A glutamine in a surface loop marks this site on the target, an alkylhydroperoxidase family enzyme: the starting nanobody reaches it from its CDR1 and CDR2 loops and its framework. All structures and binding changes here are computed from predicted interfaces, not measured.

Target: MSDNAERLPLIDPASAPEEVRSAFAKLPGVNLFRAMASATTLYPPFVDYLAELFQDMELDARTARLAVLLVGKLSDCHYVWRQNVVTAKSVGVTDEQIAATARGDLTARCFSPEQRAVLAFTEDCVINVEVADPIYDAAARELSARAIAELLYVVGTYMLICRFARSGRVPLDEKPGPSPYAS

Starting nanobody: QWQLVESGGGLVQAGGSLRLSCTASGFSIRYYIMGWYRQTAGNEREWVAFILSKTNKKYADSVKGRFTISRDNAKNTVYLQMNSLKPEDTAVYYCAAAHLFSGLEEEYFGYWGQGTPVTVSS

Folding the sequences together gives this model.
């Protein structure tokens, strides 16, 4: 296997096609988004969707970011992991919780009962697609139907992102998180 | 082009209240972490409050219980309600924005207003 050469071009926001230019104004030009912008008719609505994904959910922001980290771990997606450690900390996920997720200790005492149920749900959803009845029922004791649906959106979205990052061989940014210096 | 414009600053007596506003143009605040910083002459800017979502707000210890951050997405405006003001709150107040997928360190805040001065007299 060669040196992880890029597969998808990293669109330059400054010279981007007109139909994607406004979407770059909404999100900074990190390598993932620059790669996704080649799909010019899909990228703008995806940006709008992604921006809504964490705004007004009933699902707790910390719990949602733990699920995202676990998707990144299970997908062996270093891009998603590095970016989402930063966003997880910003919403109050602790270093202990991040370390437990990284080693796959999904029942660690640093997780709440809700968080443990969500992590089990997420793992089963990622691996098996259809979550088994006992795992689903445990999550349903902690979460409303609305929050479970939100969790499925979160898991599915980050599965899409991990597939894009890995199959597209999207290179890591020089530092995690959006850069204020991108156009 | 983007812009953040603060308003609502002024002179107020200790114990009083002010409401700062920050109106954005050129981007939608709904998709950004919005924040307030403040600075006294000769000192580094210090963080005051962030709003990450309707249910996720953060406050510096020095202002907890006295200040409230909120936003009105329809008006593209973020607010800082400042109650029980103290002379120590005297500063220039800056509105700032970072992308939602950023961290909270100052370096992630790429959009800044010009500042609105607040003076709290004893």
């Amino acid at each position: 296997m060669s040196d992880n050469a890029e597969r998808l071009p990293l669109i330059d926001p400054a010279s981007a096609p007109e139909e994607v230019r406004s979407a770059f104004a909404k999100l900074p030009g990190v390598n993932l988004f620059r790669a996704m912008a080649s799909a010019t008719t899909l990228y703008p609505p995806f940006v709008d969707y992604l921006a809504e994904l964490f705004q007004d959910m009933e699902l707790d922001a910390r719990t949602a970011r733990l699920a995202v980290l676990l998707v990144g771990k299970l997908s062996d997606c270093h891009y998603v992991w590095r970016q989402n450690v930063v966003t997880a900390k910003s919403v109050g996920v602790t270093d202990e919780q991040i370390a437990a997720t990284a080693r796959g200790d999904l029942t660690a005492r640093c997780f709440s009962p809700e968080q443990r149920a969500v992590l089990a749900f997420t793992e089963d959803c990622v691996i098996n697609v259809e979550v088994a009845d006992p795992i689903y029922d445990a999550a349903a004791r902690e979460l409303s139907a609305r929050a479970i649906a939100e969790l499925l959106y979160v898991v599915g979205t980050y599965m899409l992102i991990c597939r894009f990052a890995r199959s597209g061989r999207v290179p890591l940014d020089e530092k995690p998180g959006p850069s204020p210096y991108a156009s | 082009q983007w812009q953040l414009v603060e308003s609502g600053g002024g002179l107020v007596q200790a114990g009083g209240s002010l409401r700062l506003s920050c109106t954005a143009s050129g981007f939608s605040i709904r998709y950004y972490i919005m924040g307030w910083y403040r600075q006294t002459a000769g000192n580094e800017r210090e963080w005051v409050a962030f709003i990450l979502s309707k249910t996720n707000k953060k406050y510096a210890d020095s202002v907890k219980g006295r200040f409230t951050i909120s936003r009105d997405n329809a008006k593209n405006t973020v607010y800082l309600q400042m109650n029980s003001l103290k002379p120590e709150d005297t500063a220039v107040y800056y509105c700032a924005a970072a992308h939602l997928f950023s961290g909270l360190e100052e370096e992630y805040f790429g959009y800044w207003g010009q500042g609105t001065p607040v003076t709290v007299s004893s």

Numbering is sequential along each chain rather than by an antibody scheme. Every swap is in the binder and is made on the running best, initially the starting nanobody.

## Design 1

Tyr31Gly + Ser102Thr alters a CDR1 tyrosine resting on target Ala51 and a CDR3 serine against target Pro178. Carrying both, the binder is predicted to attach far less firmly. No reliable pose emerges; lost ring packing or crowding by threonine's methyl could be responsible.

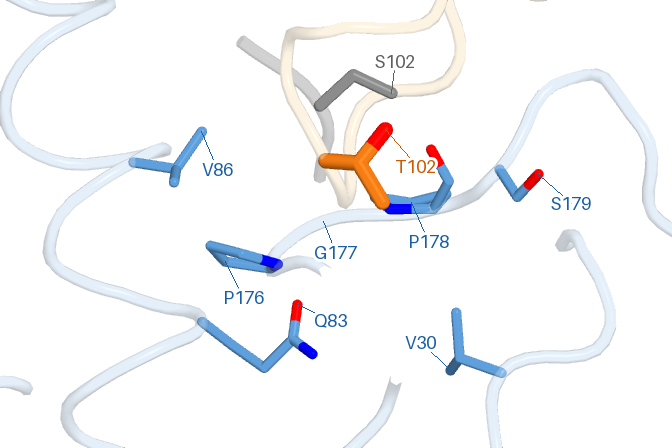
Ser102Thr laid onto the earlier pose near target Pro178, with the old side chain gray, the new orange and target residues blue. The close-ups each come from a single predicted structure, whose polar contacts are dashed; the text goes by what most predictions agree on, which may be fewer bonds.

## Design 2

Tyr31Val + Tyr108Phe replaces the tyrosines touching target Ala51 and Val86, respectively. The modelled bond is much weaker than in the running best. The variant cannot be placed with confidence, so the missing ring at 31 and the missing hydroxyl at 108 both remain suspects.

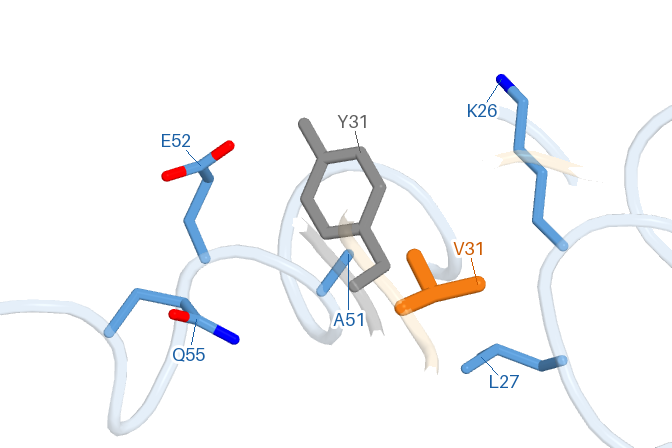
Tyr31Val beside target Lys26 and Ala51.

## Design 3

In Tyr32Phe + Thr55Arg, the old tyrosine hydrogen-bonds to the backbone of target Ala25, while the CDR2 threonine has no lasting contact. This variant is expected to associate more readily and becomes the running best.

Binder Arg55 forms a salt bridge with target Aspartate 56 (Asp56), despite the like charge of target Arg146 nearby, and binder Phe32 only grazes Ala25. Binder Tyr108 gains a hydrogen bond to the backbone of target Pro176, while binder Arg71 loses one to target Gln55. The new charge pair plausibly helps outweigh the losses, though neither swap is tested alone.

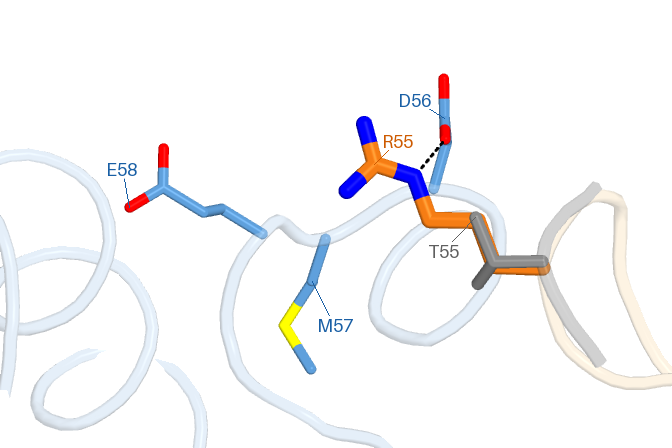
Thr55Arg beside target Asp56 and Glu58.

## Design 4

Lys58Thr + Leu100Asn changes a lysine that brushes target Lys89 and Ser90, and a leucine lying against target Ala51. Predicted affinity falls. Binder Thr58 makes no stable contact, and Asn100 only skims target Pro28 and Gln55. Losing nonpolar cover over Ala51 may cost more than is gained elsewhere, including a backbone hydrogen bond from binder Phe101 to target Thr87.

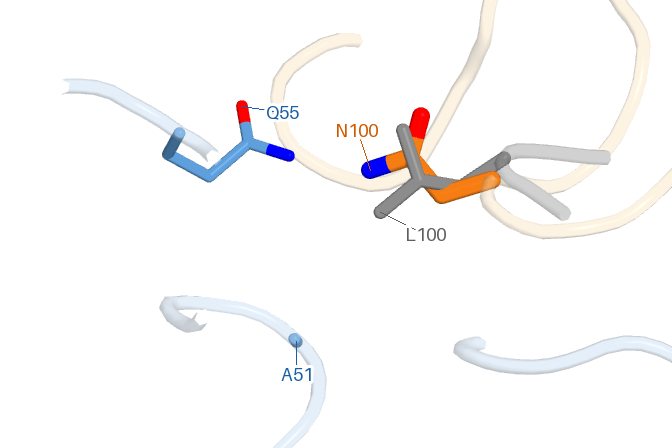
Leu100Asn near target Ala51 and Gln55.

## Design 5

Tyr31Gln + Tyr108Gln removes two rings. The first packs against target Lys26 and Ala51 and hydrogen-bonds to target Asp48; the second bonds to the backbone of target Pro176. Set against the running best, computed binding is far inferior. No dependable pose results. Glutamine can form hydrogen bonds, but perhaps cannot match tyrosine's reach and flat surface.

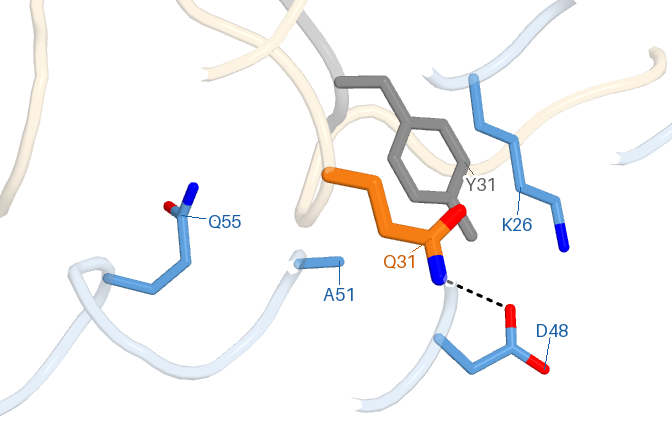
Tyr31Gln among target Lys26, Asp48 and Ala51.

## Design 6

Phe101Tyr + Tyr108Asn changes the CDR3 ring nestled among target Leu27, Leu50, Phe54 and Arg65, and the tyrosine bonded to target Pro176. The binder is predicted to hold on far less firmly. Its placement is uncertain. Asparagine may be too short to reach Pro176, but this pair cannot separate the two effects.

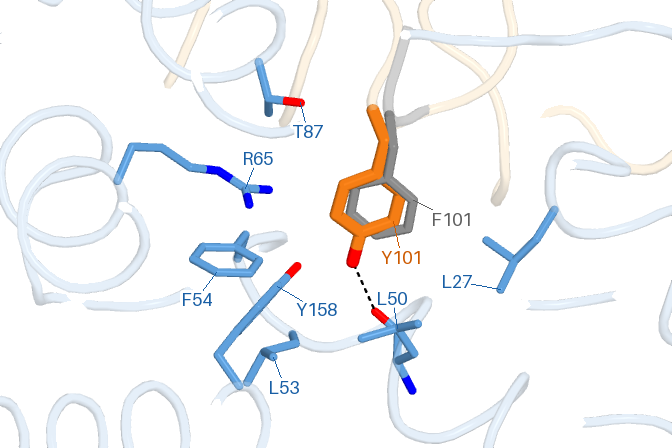
Phe101Tyr among target Leu27, Leu50 and Phe54.

## Design 7

Arg55His + Asn56Glu replaces the arginine paired with target Asp56 and an asparagine touching target Val91. The modelled bond is stronger, and both swaps are carried forward.

Binder His55 packs against target Asp56 and hydrogen-bonds to it, while binder Glu56 rests on target Ala61 and forms a salt bridge with target Arg62. Binder His99 also gains contact with target Leu27, and binder Glu107 pairs with target Lys175. Better charge matching is a likely reason: an acid now meets a base, and the arginine near target Arg146 is gone.

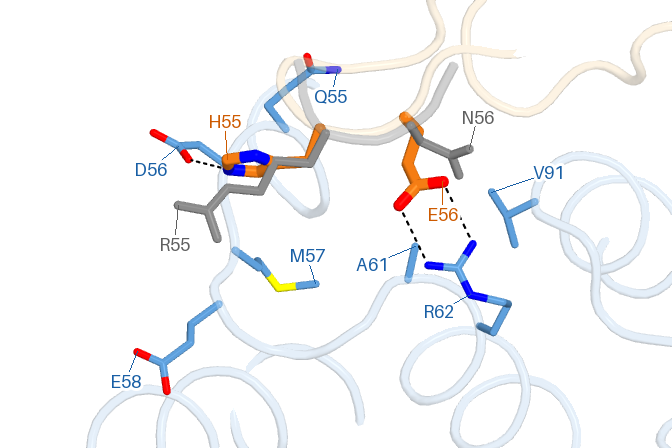
Arg55His + Asn56Glu facing target Asp56, Ala61 and Arg62.

## Design 8

Ser53Tyr + Phe101Leu enlarges a serine against target Gln55 and replaces the ring among target Leu27, Leu50, Phe54 and Arg65. The variant is expected to associate far less readily.

Binder Tyr53 now touches target Phe54 and Val91 and hydrogen-bonds to Arg65. Binder Leu101 keeps both leucines and adds target Phe33, but loses Phe54, Arg65 and a backbone bond to target Gln83. Binder Tyr31, Lys54 and His55 all lose hydrogen bonds, suggesting that the bulky tyrosine, the smaller leucine or both shift the fit.

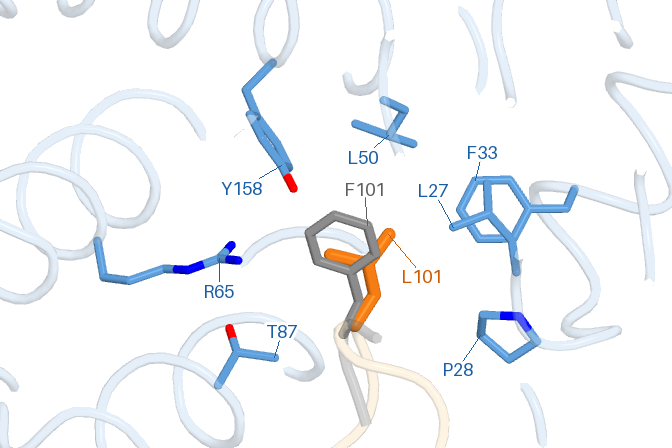
Phe101Leu among target Leu27, Phe33 and Leu50.

## Design 9

Phe101Tyr + Gly103Ser adds a hydroxyl to that same ring and a side chain to a glycine that skims target Val86 and Ser90. Predicted affinity rises, making this the running best.

Binder Tyr101 packs against target Leu27, Leu50, Phe54 and Pro178 and hydrogen-bonds to the Leu50 backbone, while binder Ser103 only brushes Val86. Keeping aromatic packing while adding a polar anchor may explain the gain, although serine could also steady the loop. Some contacts lapse, including binder Tyr31's bond to target Asp48 and binder His99's packing against Leu27.

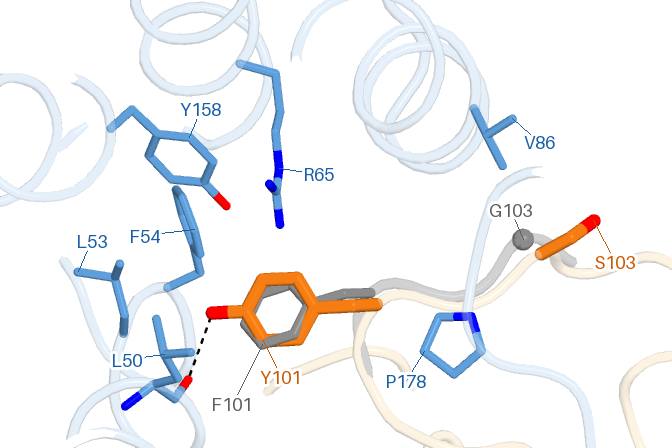
Phe101Tyr + Gly103Ser near target Leu50, Phe54 and Val86.

## Design 10

Ser102Thr + Tyr108Asn alters two residues lying against target Pro178; the tyrosine also touches target Ser179 and bonds to the Pro176 backbone. Computed binding is far inferior to that of the running best. Neither new residue keeps a steady contact, so the binder probably loses much of its grip on this proline-rich loop.

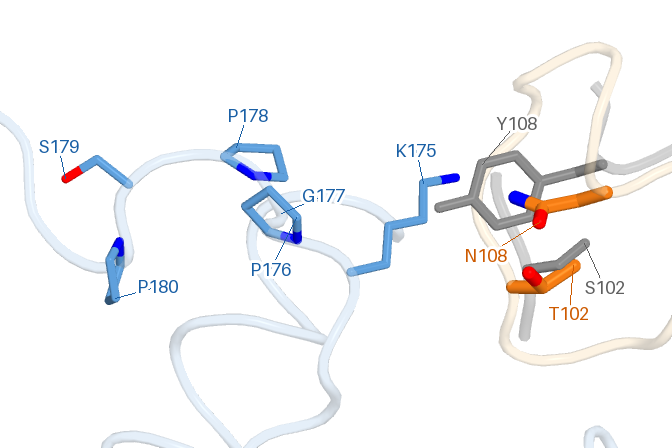
Ser102Thr + Tyr108Asn along the target loop from Lys175 to Pro180.

## Design 11

Ser53Ile + Leu100His changes the residues touching target Gln55 and Ala51, respectively. The binder is predicted to attach much less firmly. Without a trustworthy pose, crowding by isoleucine and a polar ring against alanine are only possible explanations.

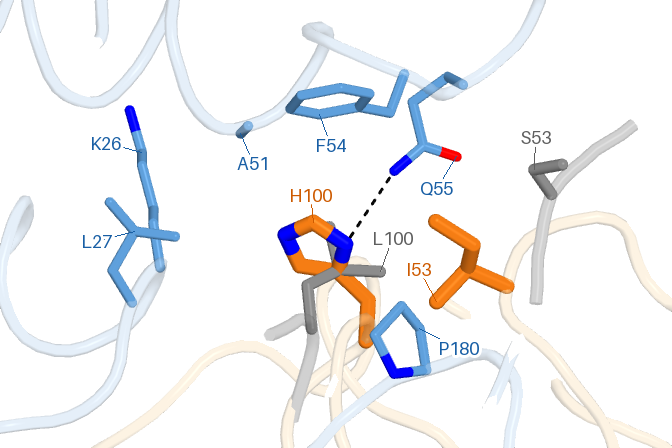
Ser53Ile + Leu100His near target Ala51, Phe54 and Gln55.

## Design 12

Tyr31Glu + Tyr101Leu removes one ring from target Lys26 and Ala51 and another from the pocket around target Leu50. The modelled bond is far weaker. No clear pose is found, but leucine cannot supply tyrosine's side-chain hydrogen bond, and glutamate might be repelled by target Asp48.

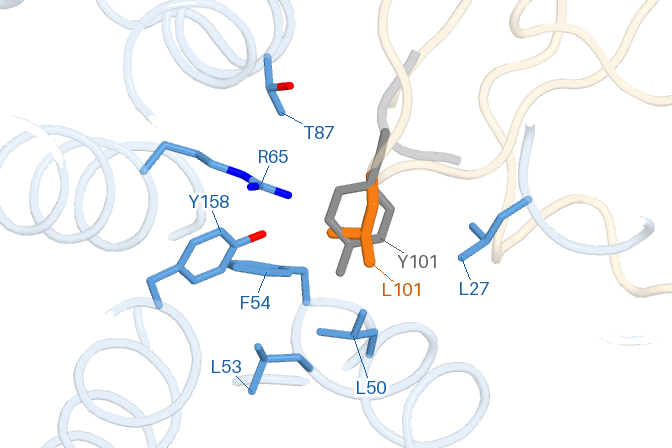
Tyr101Leu among target Leu27, Leu50 and Phe54.

## Design 13

Tyr31Gly + Leu52Ile strips the side chain lying on target Lys26 and Ala51 and reshapes one touching target Ser90. The variant is expected to associate much less readily. Its contacts cannot be assigned. Deleting a ring seems the likelier cause, though isoleucine's branching may contribute.

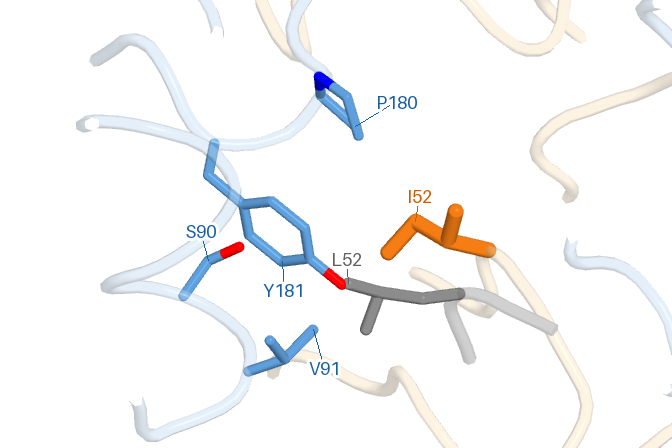
Leu52Ile beside target Ser90 and Val91.

## Design 14

Tyr31Trp + Lys54His enlarges the ring on target Lys26 and Ala51 and replaces a lysine that salt-bridges to target Asp56 and bonds backbone to backbone with target Gln55. Predicted affinity falls steeply. The pose is unresolved; tryptophan may be too large, and mostly neutral histidine would be a poor charge partner.

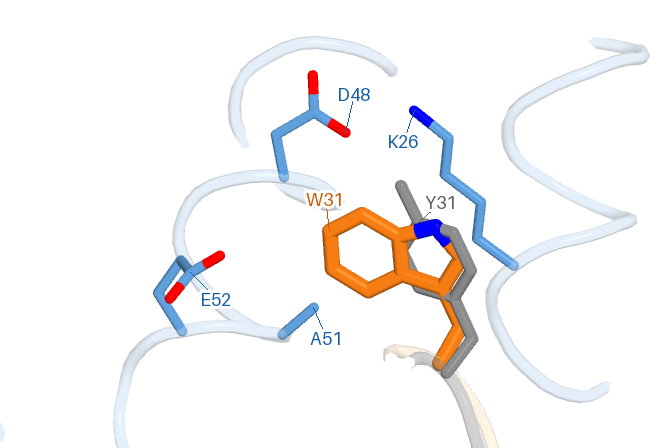
Tyr31Trp near target Lys26, Asp48 and Ala51.

## Design 15

Ser53Asn + Leu100Arg alters the serine against target Gln55 and the leucine against target Ala51. Compared with the running best, computed binding is greatly inferior. No reliable contacts are available to explain it, though both residues grow and arginine brings charge to a nonpolar contact.

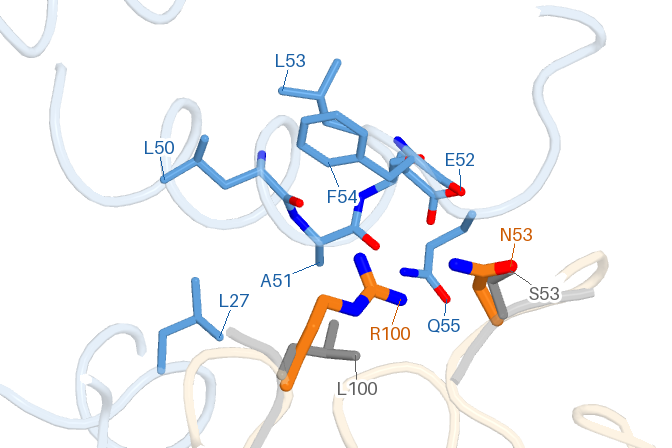
Ser53Asn + Leu100Arg laid onto the earlier pose near target Ala51 and Gln55.

## Design 16

Ser53Thr + Tyr108His adds a methyl to the serine touching target Gln55 and shortens the aromatic side chain along target Pro176, Pro178 and Ser179. The binder is predicted to attach far less firmly. It takes up no convincing pose, suggesting that at least one position is sensitive even to modest changes in shape.

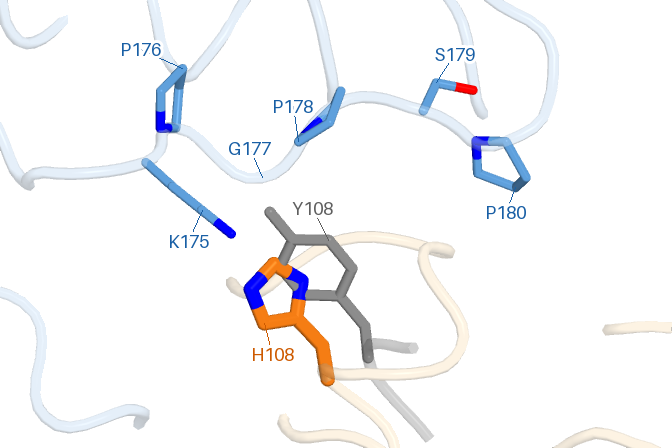
Tyr108His beside target Pro176, Pro178 and Ser179.

## The overall best

Design 9 ranks highest, with a confidently modelled interface and far better predicted binding than the start. It carries Tyr32Phe + Thr55His + Asn56Glu + Phe101Tyr + Gly103Ser.

Final nanobody: QWQLVESGGGLVQAGGSLRLSCTASGFSIRYFIMGWYRQTAGNEREWVAFILSKHEKKYADSVKGRFTISRDNAKNTVYLQMNSLKPEDTAVYYCAAAHLYSSLEEEYFGYWGQGTPVTVSS

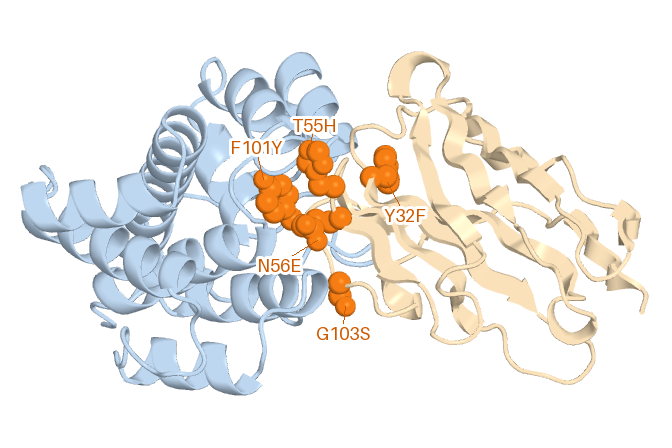
The final complex, target pale blue and binder pale orange, with side chains that differ from the start as orange spheres.

## What this target wants

The predictions favor an aromatic ring at binder position 101 among target Leu27, Leu50 and Phe54, preferably a tyrosine that also bonds to the backbone. Around it, they favor binder Tyr31 on target Lys26 and Ala51, nonpolar binder Leu100 on that same alanine, and binder Ser102 and Tyr108 along the target's proline-rich loop.

They also favor matched polar partners: binder Lys54 and His55 at target Asp56, and binder Glu56 at target Arg62. Binder Arg30 and Glu107, never varied, add salt bridges to target Glu52 and Lys175.

The changes to avoid, by these predictions, are replacing binder Tyr31 or Tyr108, enlarging Ser53, making position 100 polar or charged, and putting leucine at 101. Because every swap comes paired, these preferences rest on recurring patterns rather than isolated effects.